Q: The target is a carrier domain-containing protein from Actinomycetes, possibly just one domain of it: MTELTLTELTDILRECAGEDEALTDYEGDVGEAELESLGYDSLALMEAASRVKREYGVELSDGGLAEIRTLHQFVTAVNEHLASAAAGRAG

The starting binder is an antibody Fv: VH: EVQLEESGPELVRPGTSVKISCKASGYSFTYLYLGWVKQRPGHGFEWIGDISLYYGYTTNNEKFRGKAILTADTSSSTAYMQLSSLTSEDSAVYFCARKSFIIIGLDYWGQGTSVTVSS VL: DIVLTQAAFSNPVTLGASASISCRSSKSLLNIFGVSLLYWYLQKPGQSPQLLIYQASNRASGAPDRFSGSGSGTDFTLRISRVEAEDVGVYYCAQSDRGLLTFGGGTKLEIK

Predicted complex (target, then binder):
């Protein structure tokens, strides 16, 4: 099972939302930046979540998606879902 | 199942510091957020903050600014909380718990660490 | 700050009967998708809290099916059908708002 990486998520967001300048120019750990500060609104996040569902088979709930505020949290949510699916099969 | 093992009880003097730990196991990914919660008789539960084990990012309750510092060691899957300038108000049981981004909340809790501040 | 209000004690119930525990929030707990971020925990004597209900009405893994949650916005109820002796403890509601968690004061389940 392939984990979602921060780089893969930023690539997905770039393709979905096209807000390259804020993401590219961020100085520091971009994963700690608030998604709103990077110019990503809830529509961009919903589109990215759809891509993640297609590529990783993970469906983030509406409750979860609304409470994801940083790229680190997004990556964490997806990988938590992947780990839970693996644990259920091993079970 | 995530399992959280906290460090043992602490008996400390006022004005000193203490550092307690929470080791996560039973989960194959390093992408964990661990929260810390204080419980005192008559005061219920107070959330202190949480930390990403992998990235070190914290979310902190402002009420604990200057009191609690959260850190993590990714290689050992261990979160730490340092409490400084201890007073009797810091005597409590401190729990760590996993912050799940499936449920958006705390689902698995450690056994608690008792901290007693006495003169 | 969001304040969650619970009565300190439930209405007394006999074993096998139903119990209800209320939680009232000073502010709506609905997020932008209409999901109420309200949680129920049980702390049995001498134990760590156990998650029972998440997001107002979803039963957590490992929670018995006799526990159910209801309510939205500001008024929430935990219902326990067929109360058992092992249900004794303090029930806490909790909420999440922009990553900040707060807890109710807890309701002790009373059995006649």

Where do they meet?

A: On a mostly helical surface, chiefly target residues S61 to S84. Binder residues are marked HC (heavy chain) or LC (light chain) and numbered sequentially along each chain. All structures and binding effects here are computed predictions, not measurements.

Q: What does HC Y31Q do? The tyrosine lies against target E3, V75, T76 and N79.

A: Predicted binding is about the same, so the starting design remains the incumbent, the best so far. Glutamine keeps only target T76 but hydrogen-bonds to it, which may offset the lost packing.

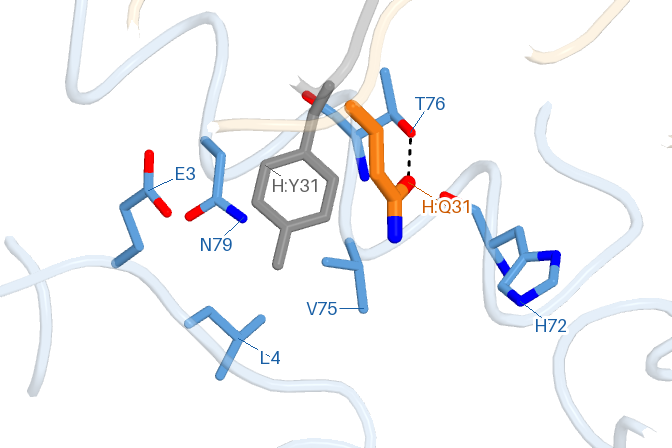
HC Y31Q near target E3, T76 and N79, with the old side chain gray, the new one orange and target residues blue. In every panel, a dashed line is a polar contact in that particular model; some don't hold up in repeat predictions, and the text doesn't count them.

Q: And HC F101R? This CDR-H3 ring touches target Q73, T76 and A77, while its backbone hydrogen-bonds to target E80.

A: It is a large predicted loss, and the complex cannot be modelled reliably. A flexible, charged side chain probably substitutes poorly for a flat ring against this helix.

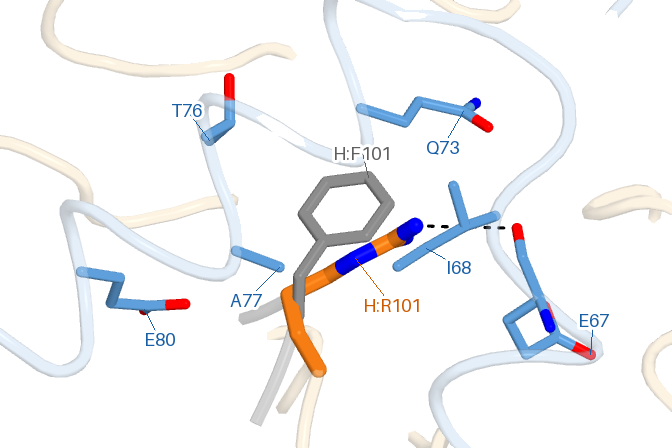
HC F101R beside target Q73, T76, A77 and E80.

Q: HC Y27 rests on target A83. What about HC Y27R?

A: The prediction hardly moves. Arginine finds no lasting contact, suggesting that the touch on target A83 is dispensable.

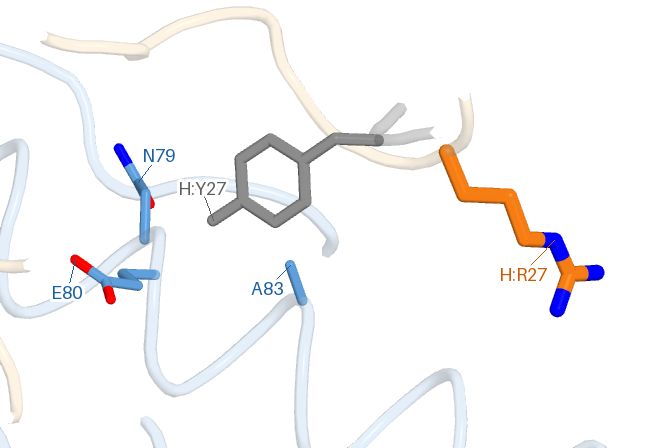
HC Y27R near target N79, E80 and A83.

Q: HC S100 hydrogen-bonds to target E80. How does HC S100Y fare?

A: It is predicted to bind far worse. No dependable arrangement emerges, perhaps because tyrosine cannot fit where serine's small hydroxyl meets the carboxylate.

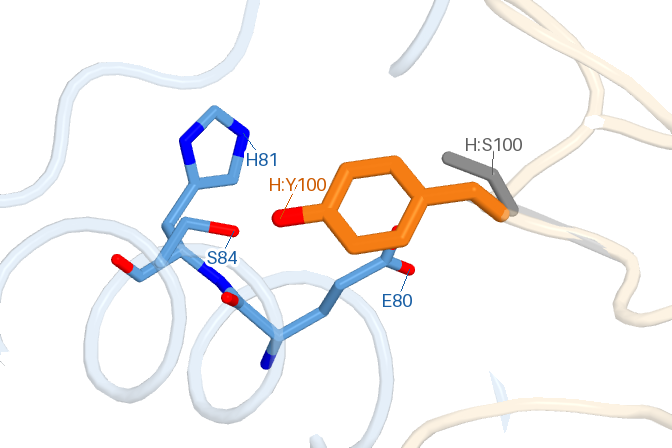
HC S100Y, overlaid on the earlier design's pose, by target E80, H81 and S84.

Q: What about HC I102V with LC F33Y? The isoleucine touches target E80 and H81, and the phenylalanine touches target M46, D62, L65 and A66.

A: Together they leave predicted binding about level, and neither is kept. Valine retains both neighbors, while tyrosine holds only target D62 and A66. These conservative replacements may preserve enough of the original shape.

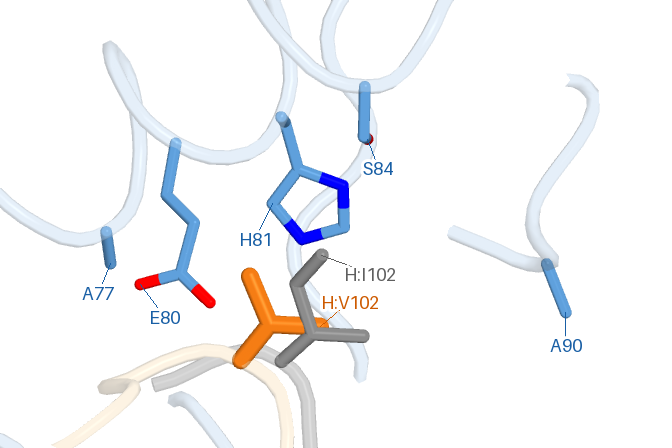
HC I102V beside target E80 and H81.

Q: And HC L34M with HC I104A? The leucine has no stable target contact, and the isoleucine lies against target G64 and E67.

A: This design is a predicted gain and becomes the incumbent. Methionine also stays off the target, while alanine meets target G63 and E67. Elsewhere, HC L32 reaches target E80 and LC R98 reaches target R69, though HC R98 loses its salt bridge to target E80. Less bulk may let the loops settle differently, but neither replacement can be credited alone.

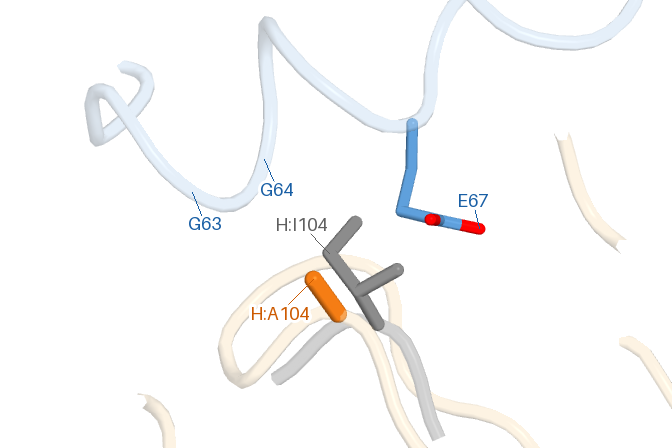
HC I104A near target G63, G64 and E67.

Q: What happens with LC F33D, where the ring sits against target M46, D62, L65 and A66?

A: It is predicted to destabilize the complex greatly. Aspartate holds none of those contacts. A largely nonpolar patch bordered by an acid is probably a poor home for negative charge.

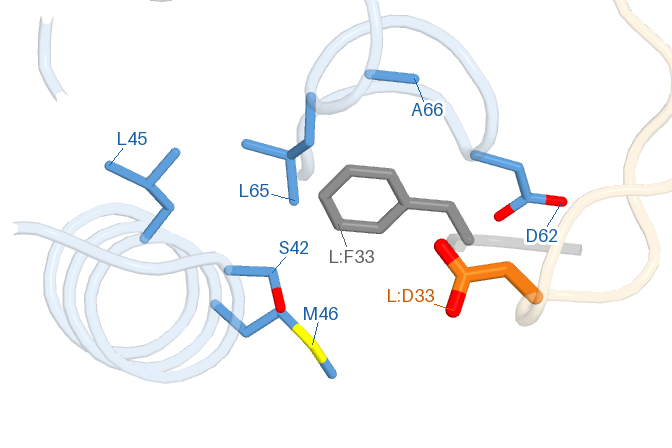
LC F33D by target M46, D62, L65 and A66.

Q: And HC F101V? In the incumbent, the ring touches target E67, I68, Q73, T76 and A77, and the backbone still bonds to target E80.

A: This is a far poorer predicted binder, with no trustworthy pose. Valine is hydrophobic but short and branched, so it likely cannot span the surface the ring covers.

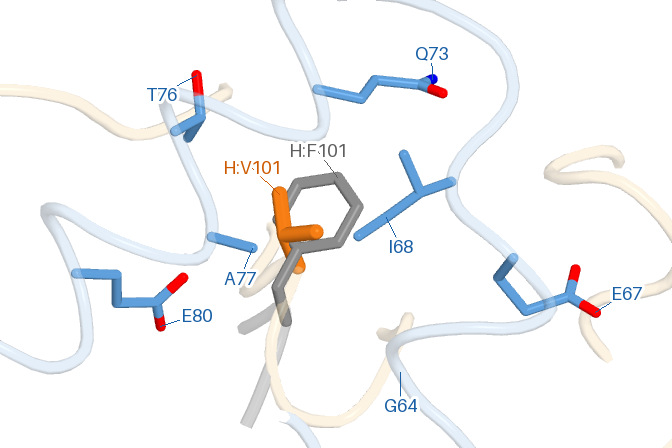
HC F101V among target E67, I68, Q73 and A77.

Q: What about HC S100H, replacing the serine bonded to target E80?

A: The predicted loss is large, and the binder's placement becomes uncertain. Histidine and tyrosine can both hydrogen-bond, so their shared problem is probably size.

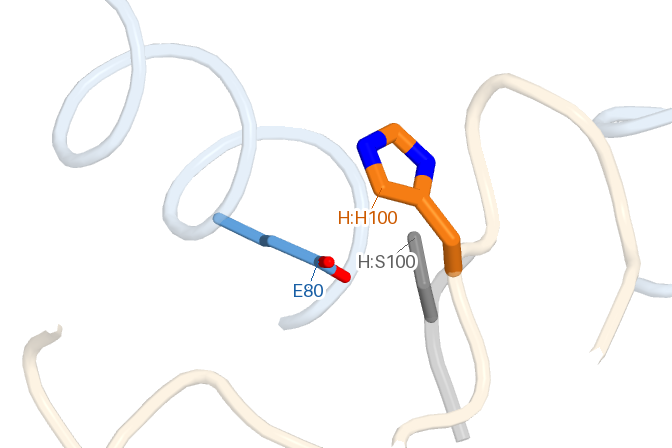
HC S100H beside target E80.

Q: HC S28 only grazes target A83. What does HC S28N change?

A: Little in predicted binding, and the incumbent stays. Asparagine makes no persistent contact, consistent with a position on the rim.

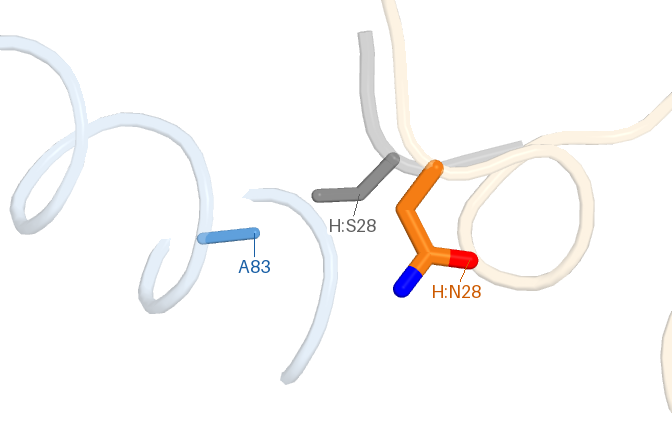
HC S28N near target A83.

Q: How about HC F101Y, at the ring touching target E67, I68, Q73, T76 and A77?

A: It is predicted to bind better and is carried forward. Tyrosine keeps those neighbors except target T76, along with the backbone bond to target E80, and HC T59 gains a hydrogen bond to target Q73. The ring likely preserves the fit while its hydroxyl suits the partly polar surroundings.

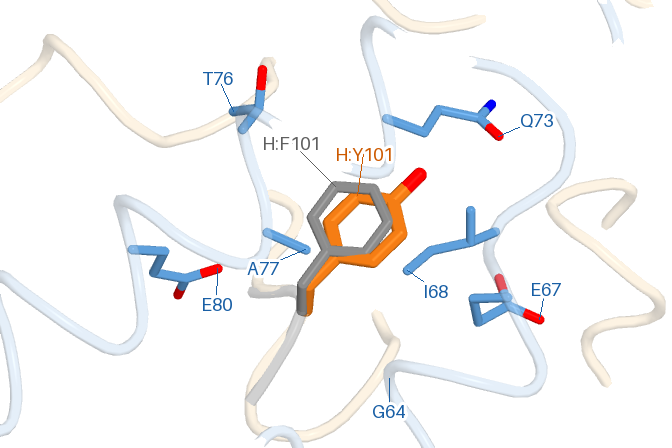
HC F101Y among target E67, I68, Q73 and A77.

Q: And HC Y101T? That tyrosine covers target E67, I68, Q73 and A77.

A: The result is a predicted loss. Threonine hydrogen-bonds to target E80 through both backbone and side chain but packs only against target A77, and HC Y33 loses hydrogen bonds to target H72 and Q73. An extra polar bond apparently cannot replace the ring's coverage.

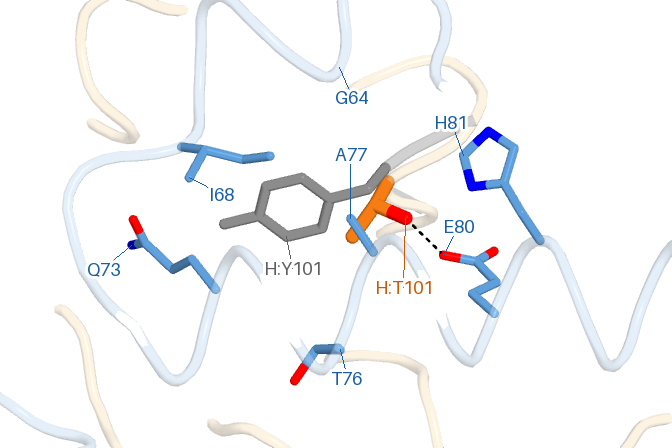
HC Y101T near target Q73, A77 and E80.

Q: HC Y57 hydrogen-bonds to target D29 and also touches target G31, E32 and H72. What does HC Y57D do?

A: It is predicted to stabilize the complex, making this design the incumbent. Aspartate stays against target E32 and H72 and hydrogen-bonds to the histidine, which now touches HC Y55 instead of HC Y33. A short acceptor may suit that histidine well enough to outweigh the nearby acids.

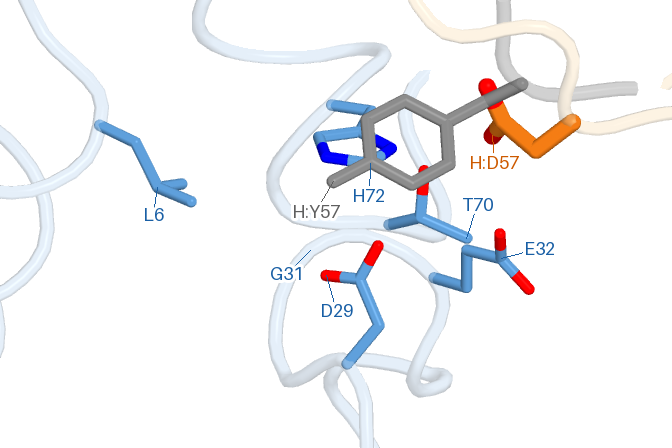
HC Y57D by target D29, E32 and H72.

Q: What about HC I102A, where isoleucine lies against target E80 and H81?

A: It is predicted to bind much worse. Alanine keeps target H81 and gains a backbone bond to target S61, but it loses target E80, as do HC Y31 and HC L32. Since valine was tolerated in a paired design, branched nonpolar bulk probably helps seat this region.

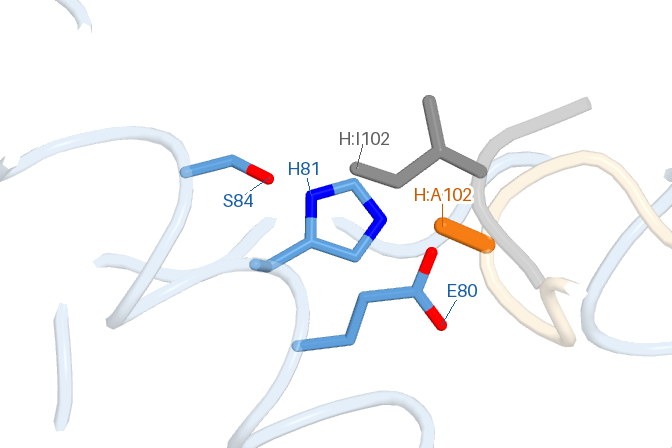
HC I102A beside target E80, H81 and S84.

Q: And HC D57Y with LC R98Q? The aspartate hydrogen-bonds to target H72, and the arginine's backbone to target R69.

A: The pair gives a poorer predicted binder. Tyrosine regains target D29 but lacks the bond to target H72, glutamine only brushes target R69, and LC G99 loses its backbone bond to target E67. Undoing the earlier gain plausibly contributes, while glutamine's share is unknown.

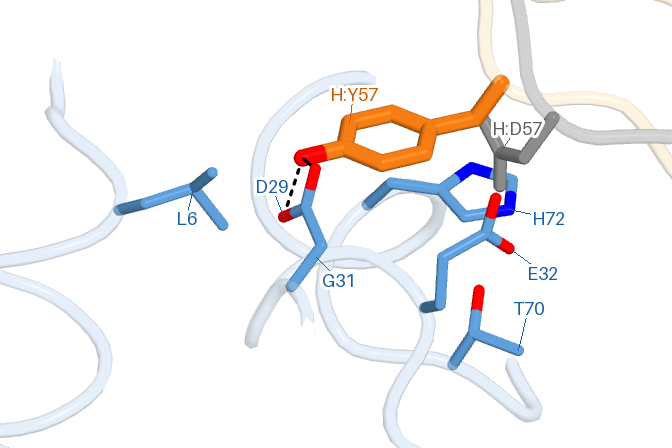
HC D57Y near target D29, E32 and H72.

Q: LC N31 has only a glancing contact with target A66. How does LC N31S fare?

A: Predicted binding is essentially unchanged, so it is not kept. Serine skims the same residue, suggesting that neither side chain contributes much.

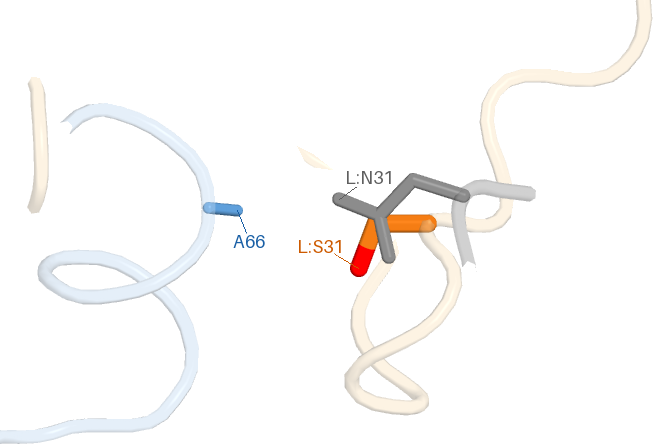
LC N31S beside target A66.

Q: Which design is best overall?

A: The one carrying HC L34M, HC Y57D, HC F101Y and HC I104A. Its interface is confidently modelled, and it is predicted to bind far better than the start: VH: EVQLEESGPELVRPGTSVKISCKASGYSFTYLYMGWVKQRPGHGFEWIGDISLYYGDTTNNEKFRGKAILTADTSSSTAYMQLSSLTSEDSAVYFCARKSYIIAGLDYWGQGTSVTVSS VL: DIVLTQAAFSNPVTLGASASISCRSSKSLLNIFGVSLLYWYLQKPGQSPQLLIYQASNRASGAPDRFSGSGSGTDFTLRISRVEAEDVGVYYCAQSDRGLLTFGGGTKLEIK

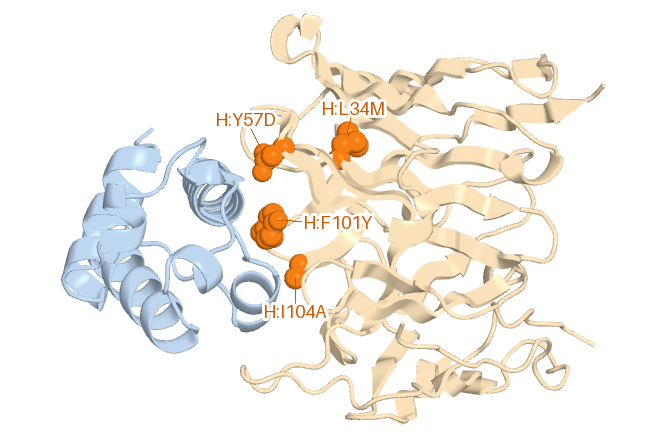
The whole final complex, with the target pale blue, the binder pale orange and side chains differing from the start as orange spheres.

Q: What does this target want from a binder?

A: The predictions favor a CDR-H3 fitted closely around target E80: a small hydrogen-bonding serine at HC 100, an aromatic ring at HC 101, preferably tyrosine, and a branched nonpolar side chain at HC 102. Around that core, they favor aspartate at HC 57 facing target H72, an aromatic at LC 33 by target A66, and alanine at HC 104 together with methionine at HC 34.

The replacements at HC 27, HC 28, HC 31 and LC 31 make little predicted difference. The predictions argue against bulk at HC 100, losing the ring at HC 101, trimming HC 102 to alanine and placing an acid at LC 33.